# Reading a minibinder's interface with an NTF2-like protein

The surface this binder covers is largely hydrophobic, running from a strand and its neighbouring helix, across several loops, to the helices near the target's C-terminus. The target is a nuclear transport factor 2 family protein from Gammaproteobacteria, and the binder is a helical miniprotein of 83 residues.

Target sequence: MPADAQKNLVSDASVADYPLWLKRFIGTYQSLAVGPLDPLATLYHPQVQFQDPLHQVQGLESLLSYFAGLYSKLTQCKFQIDSVFYQGNSAALYWTMTYAHPQLNQGKPIRVEGHSLIRGEQDKVVYHRDYLDAGQMLYEHLPVVGALIRWVKGRASQ

Starting binder: SSLVDEQRARIFSLLDRLEAGEGVEQDVLFAIAGFLLVFATAEESREFDEAVQRAMDTGDDSPSSIAAISRRHVDRIARRVNQ

Folding the sequences together gives this model.
């Protein structure tokens, strides 16, 4: 391949060469907003394994119930996927999420940075793990567990 | 509903480990905070917070006492969600 073809593949090919499960994942999450989560249902295998710092969830039905609990009360929700790295059937995605919940941060937007490890089979995601600073999400924005936070901090000083 | 039962069981397992002295206080915090975020009403979250604060104010805040408070409130919420 001439050097121009190689340069073209690097600049354009990163998205065009992605497997379908990855293209759909990126597109769906970047278009995600407050409202029905039905578009997410099409991304995942029925037996998907999901994990974040708060929960481990097995199976699509449980995952959609979990997401509904997390996202149904949001007044704002936006994902920006900043970087994508993939090899074989795995990908790492680095993202920023901005969201607003009436019981958190006095309803003001919260910005959280994180990344995900996902694995695909054919056209479905079979594994999804989110990595994010739970302290950034919890300690700064969940005043309703303030006493438990203080209790935990007090025990750490012993 | 089966999700709330799975998360309750996870919290209870962590609370057992807390009482056993395994140094899982932060894991308990994150599990309970996530459970309240997903399943609790604002009133239920305040009730939990106030109960923990009361235990701290009176010095009755051993791991066993915090675990007992946590079990009662998590159970109550899970039962409401399941009805």
């Amino acid at each position: 391949m001439p050097a121009d073809a190689q340069k073209n593949l690097v600049s354009d090919a990163s998205v065009a060469d992605y497997p379908l499960w990855l293209k759909r994942f990126i597109g769906t999450y970047q278009s995600l907003a407050v409202g029905p989560l039905d578009p997410l249902a099409t991304l995942y295998h029925p037996q998907v394994q999901f994990q974040d710092p708060l929960h481990q969830v097995q199976g699509l039905e449980s995952l959609l119930s979990y997401f509904a609990g997390l996202y149904s009360k949001l007044t704002q929700c936006k994902f920006q996927i900043d970087s994508v790295f993939y090899q074989g059937n795995s990908a790492a995605l680095y993202w920023t999420m901005t969201y607003a919940h009436p019981q958190l941060n006095q309803g003001k937007p919260i910005r959280v940075e994180g990344h995900s490890l996902i694995r695909g089979e054919q056209d479905k995601v079979v594994y999804h793990r989110d990595y994010l600073d739970a302290g950034q999400m919890l300690y700064e924005h969940l005043p309703v567990v303030g006493a438990l936070i203080r209790w935990v901090k007090g025990r750490a000083s012993q | 509903s089966s999700l709330v039962d799975e998360q309750r069981a996870r919290i209870f397992s962590l609370l057992d480990r807390l009482e056993a002295g395994e140094g899982v206080e932060q894991d308990v915090l994150f599990a309970i905070a996530g459970f309240l975020l997903v399943f609790a009403t604002a009133e239920e979250s305040r009730e939990f917070d106030e109960a923990v604060q009361r235990a701290m104010d009176t010095g009755d805040d051993s791991p066993s006492s915090i675990a007992a408070i946590s079990r009662r409130h998590v159970d109550r919420i899970a039962r409401r969600v399941n009805q």

All structures and binding changes here are computed by a model, not measured. Each mutant is built on and compared with the template, the best design so far, and every change is in the binder.

## The strand and the surrounding loops

What does Q7R/Q26A/A31M do, when binder Q7 hydrogen-bonds to target H55 and the Q56 backbone, Q26 grazes target Y139 and V152, and A31 grazes target L54?

The modelled interaction gets weaker. The mutant cannot be placed reliably on the target, so no contacts explain the loss.

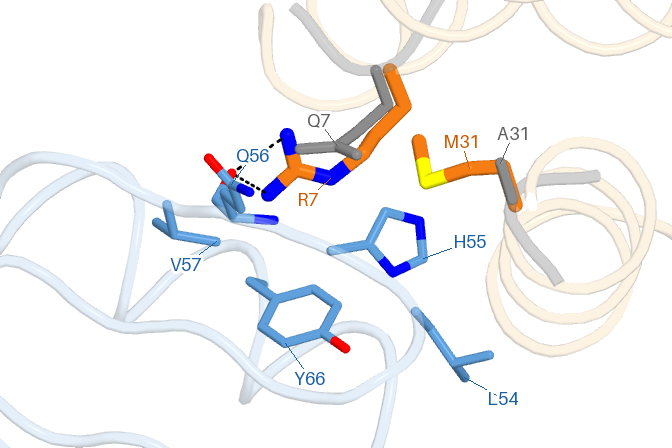
Q7R and A31M near target L54, H55, Q56 and Y66, with old side chains gray, new ones orange and target residues blue. In every panel, a dashed line is a polar contact in that particular model; the discussion ignores those that don't recur across predictions.

Binder S45, in helix 3, rests on target V144. What comes of S45A?

The modelled interaction stays about the same, and serine remains. Alanine also packs against target V144, suggesting that the hydroxyl adds little.

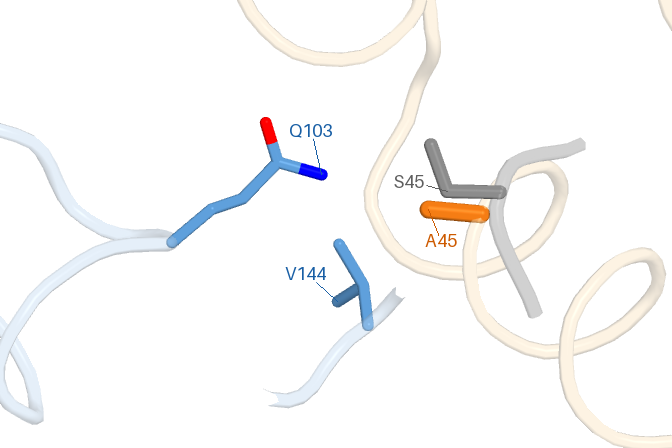
S45A beside target Q103 and V144.

What about Q7M/A40V, replacing the glutamine bonded to target H55 and Q56 and a loop alanine that brushes target K73?

The modelled interaction gets much stronger, and this becomes the template. Binder M7 lies against target H55 and Y66, while the V40 backbone hydrogen-bonds to target K73. A flexible nonpolar chain plausibly suits the two rings, though this mutant cannot divide the credit.

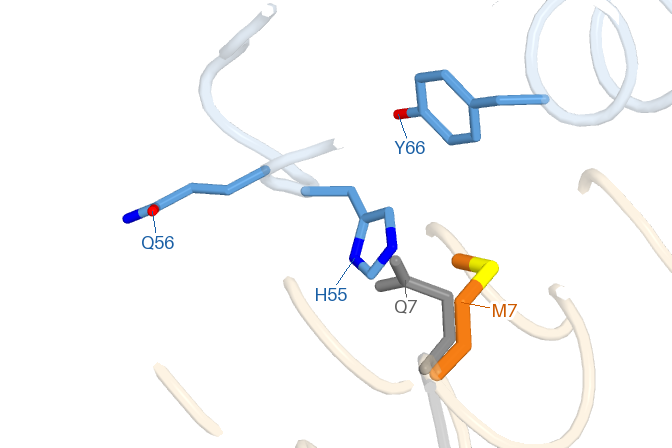
Q7M beside target H55, Q56 and Y66.

## The central patch and the C-terminal helix

Binder M7 contacts target H55 and Y66, F30 sits on target L54 and L138, and S45 now only skims target V144. How does M7S/F30V/S45M fare?

It weakens the modelled interaction. Binder S7 hydrogen-bonds to target H55 but loses Y66, and V30 hardly reaches the surface. Lost packing probably outweighs the contact between binder M45 and target V144.

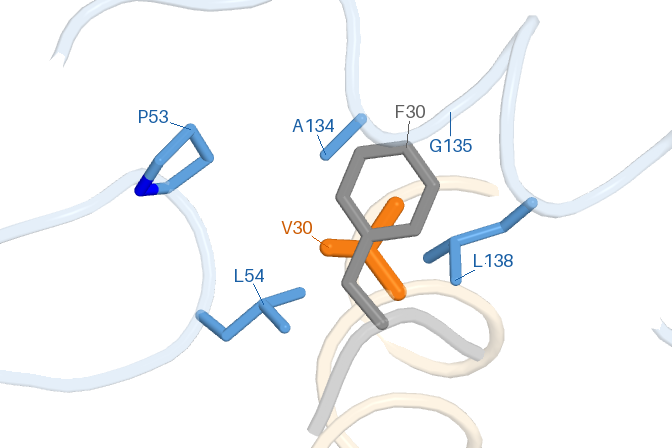
F30V among target P53, L54, A134 and L138.

What happens with V38I, where the helix 2 valine nestles against target Y66, G69 and L70?

The modelled interaction strengthens, and I38 joins the template. Isoleucine touches the same residues, so its extra carbon may better fill the space beside the target's glycine.

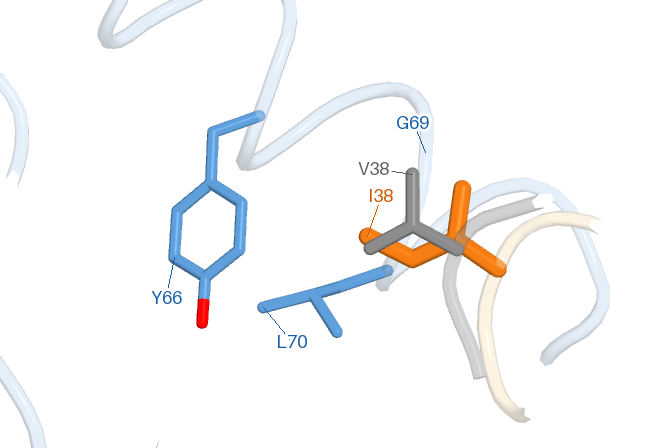
V38I against target Y66, G69 and L70.

Binder M56, in helix 3, leans on target R150 and W151. Does M56L make a difference?

Hardly any shows in the modelled interaction, so methionine stays. Leucine keeps target W151 and trades R150 for A147, apparently an even exchange.

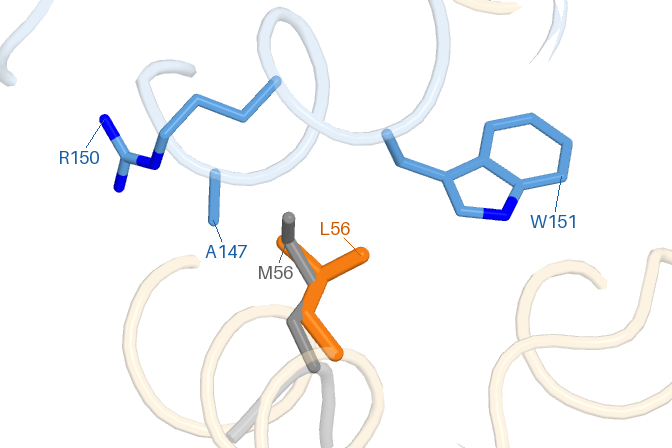
M56L beside target A147, R150 and W151.

What of M7F/P63K/I66W, given that binder M7 meets target H55, while P63 and I66 in helix 4 meet target R155 and W151, respectively?

The modelled interaction comes out weaker. Binder F7 reaches target H55 and Y66, and W66 spreads over target A147, L148 and W151, but binder F48 loses target L148. The new lysine also brings positive charge close to target R155. Crowding or repulsion could be responsible.

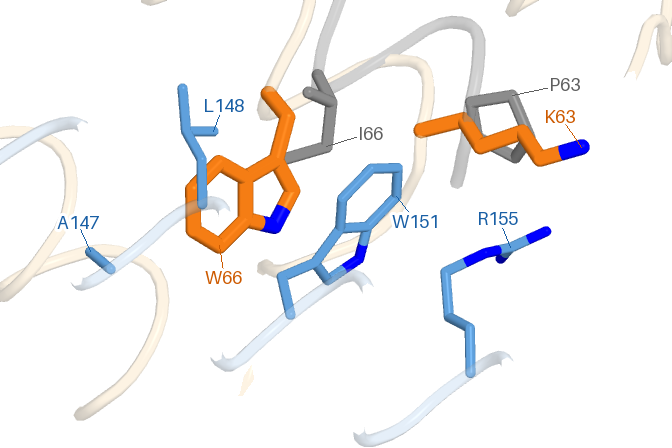
I66W and P63K near target A147, L148, W151 and R155.

Binder E6 skirts target H55 and S62, L29 contacts target V145, L148, I149 and V152, and F30 covers target P53, A134 and L138. What follows from E6D/L29I/F30I?

The result is a weaker modelled interaction. Binder D6 remains peripheral, I29 loses target V145, and I30 shifts to target P53, L54 and M137. Adjacent beta-branched residues may fit helix 2 poorly, although neither is tested alone.

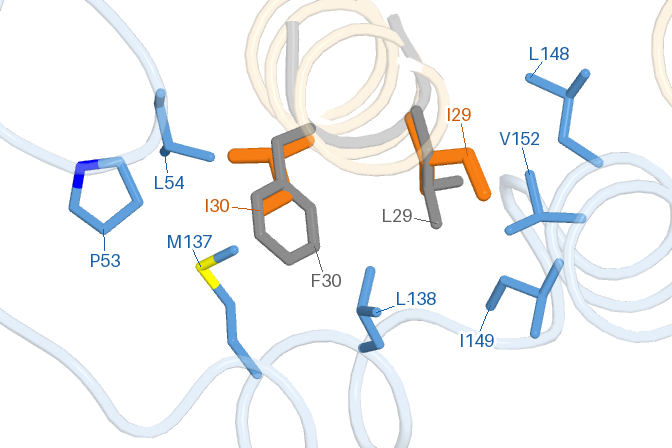
L29I and F30I among target P53, L54, M137, L138, L148, I149 and V152.

## The rim and the middle of the interface

How does R10Y/I66M compare, when binder R10 lightly touches target L54 and H55, and I66 rests on target W151?

The modelled interaction is essentially unchanged, and neither change is kept. Binder Y10 packs against target H55 and Q56, while M66 retains target W151. The added contacts bring no evident net gain.

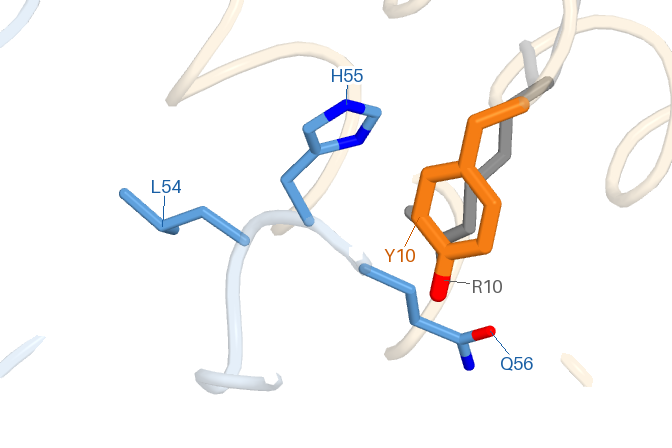
R10Y beside target L54, H55 and Q56.

And V40A/I66M, which alters the valine whose backbone bonds to target K73 and the isoleucine on target W151?

Here the modelled interaction weakens. Binder A40 loses the hydrogen bond, while M66 still meets target W151. Since I66M is tolerated alongside R10Y, V40A is the likelier cause; valine may hold the loop in a bonding position.

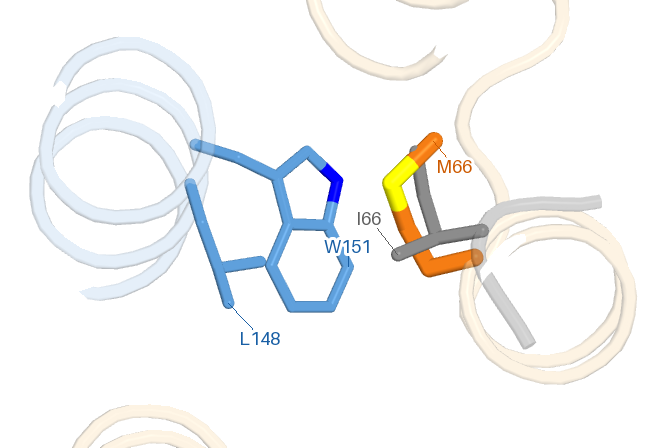
I66M beside target L148 and W151.

Binder R10 grazes the target's strand, F30 lies on target P53, A134 and L138, and A42 brushes target Q103. What does R10Y/F30S/A42K do?

It makes the modelled interaction stronger, and all three changes enter the template. Binder S30 hydrogen-bonds to target Y139 through both backbone and side chain, Y10 lies on target H55 and Q56, and K42 finds no lasting partner. Binder L29 and L37 also gain target Y139 and H101, respectively. Serine may let helix 2 settle more snugly, but its share is not isolated.

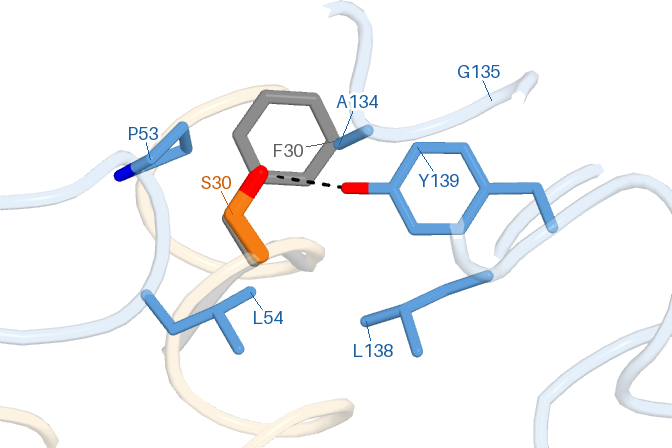
F30S among target P53, A134, L138 and Y139.

Binder D49 hydrogen-bonds to the backbone of target G146 and A147. What is the effect of D49A?

The modelled interaction gets weaker. Alanine packs against target P143 and V144, but those backbone bonds vanish, as do the bonds from binder S30 to target Y139. Aspartate probably caps the start of the target's helix, where exposed NH groups favor a negative acceptor.

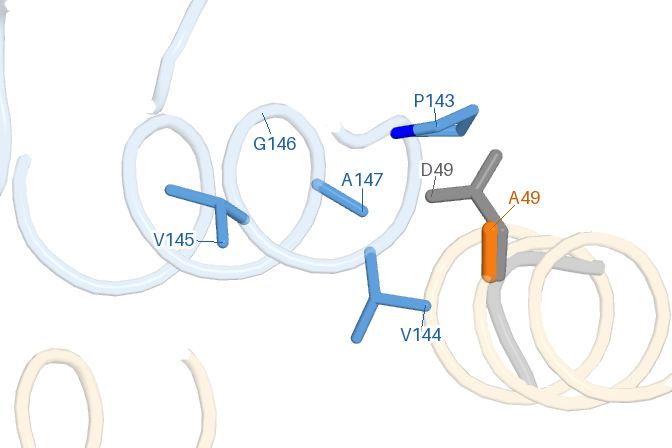
D49A near target P143, V144, G146 and A147.

## The aromatic side chains across the site

What happens when M7T replaces the methionine lying against target H55 and Y66?

The modelled interaction becomes much weaker. Threonine keeps target H55 but misses Y66. This single change supports the idea that binder position 7 needs nonpolar reach.

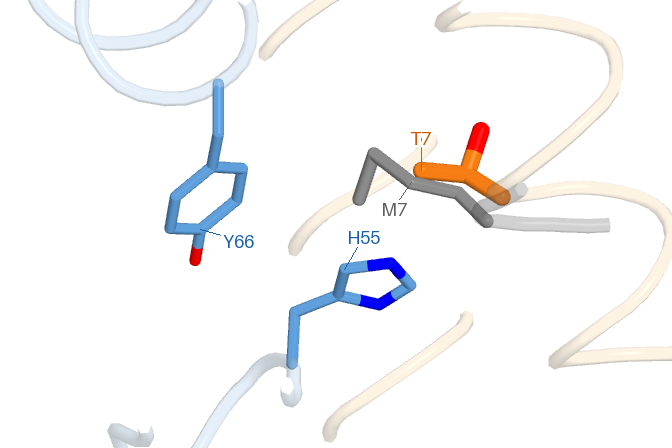
M7T beside target H55 and Y66.

Binder L3 sits on target S65 and Y66, and loop residue D61 holds target W151 through packing and a backbone hydrogen bond. How does L3F/D61W turn out?

A large weakening of the modelled interaction follows. Those contacts all persist, and binder W61 adds target G154, so the contacts do not explain the drop.

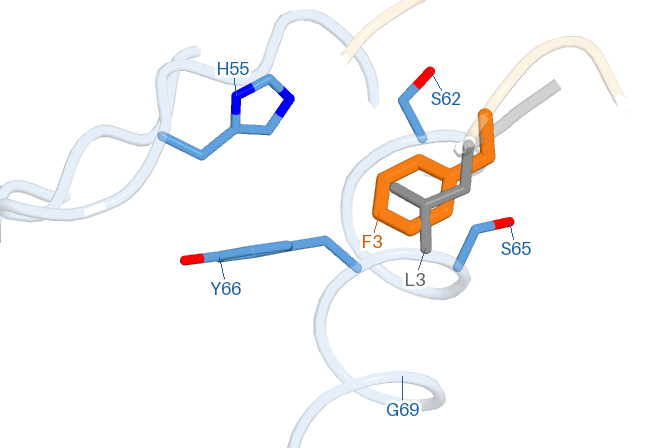
L3F near target S62, S65 and Y66.

What about L37Y/D49V, when binder L37 touches target H101 and L104, and D49 bonds to target G146 and A147?

The modelled interaction weakens. Binder Y37 bonds to the backbone of target L70 and packs against L70, H101 and L138. Binder V49, like alanine before it, trades its hydrogen bonds for packing on target P143 and V144. That loss could suffice, leaving tyrosine's effect uncertain.

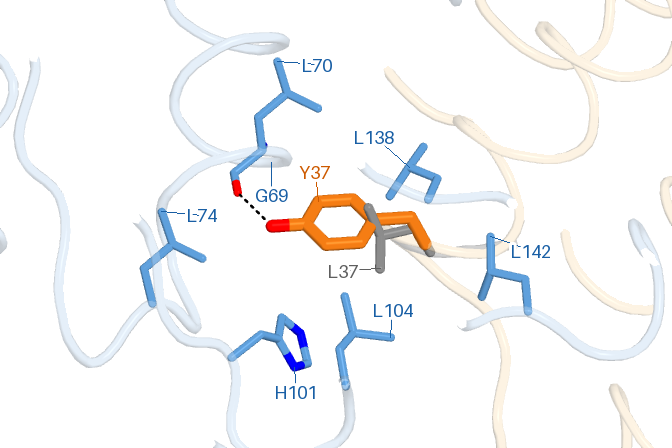
L37Y among target L70, H101, L104 and L138.

Binder L3 meets target S65 and Y66, E25 lies on target W151 and V152 and forms a salt bridge with R155, and L29 contacts target Y139, L148, I149 and V152. What does L3Y/E25I/L29I bring?

It brings a much weaker modelled interaction. Binder Y3 loses target Y66, I25 keeps only target V152, and I29 keeps only target L148 and I149. The missing salt bridge and thinner packing may both contribute.

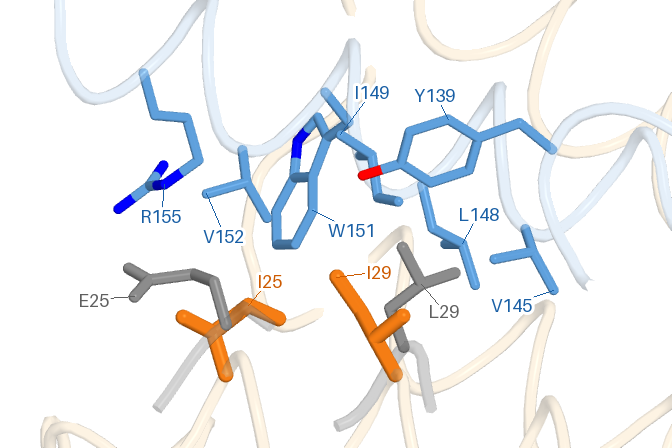
L29I and E25I near target Y139, L148, I149, W151, V152 and R155.

## The whole interface

The best design carries Q7M/R10Y/F30S/V38I/A40V/A42K. Its modelled interaction is much stronger than the starting binder's, and its interface is predicted with confidence.

Final binder: SSLVDEMRAYIFSLLDRLEAGEGVEQDVLSAIAGFLLIFVTKEESREFDEAVQRAMDTGDDSPSSIAAISRRHVDRIARRVNQ

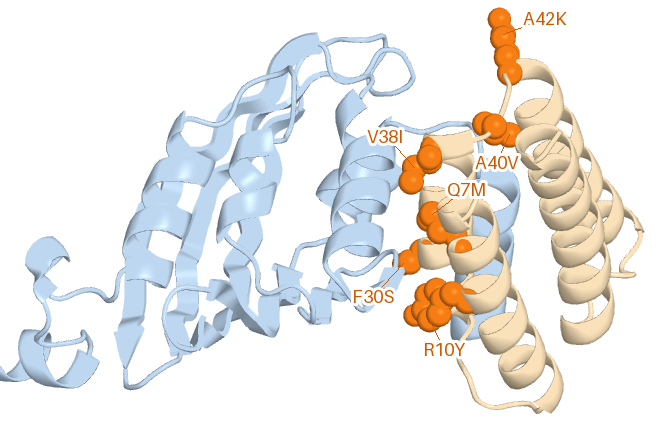
The final complex, with the target pale blue, the binder pale orange and side chains that differ from the start as orange spheres.

Around target H55 and Y66, the predictions favor well-fitted nonpolar side chains: methionine at binder position 7 and isoleucine at 38. At the start of the target's C-terminal helix, they favor aspartate at binder position 49 as a hydrogen-bond acceptor. Single changes support all three.

Combined changes point more tentatively to binder leucines at 3 and 29, valine at 40, serine at 30 facing target Y139, and glutamate at 25 facing target R155. Binder positions 45 and 56 tolerate conservative swaps.

The predictions argue against short polar residues at binder position 7 and nonpolar ones at 49. Less firmly, they argue against aromatics at 3, isoleucine at 29 and positive charge beside target R155.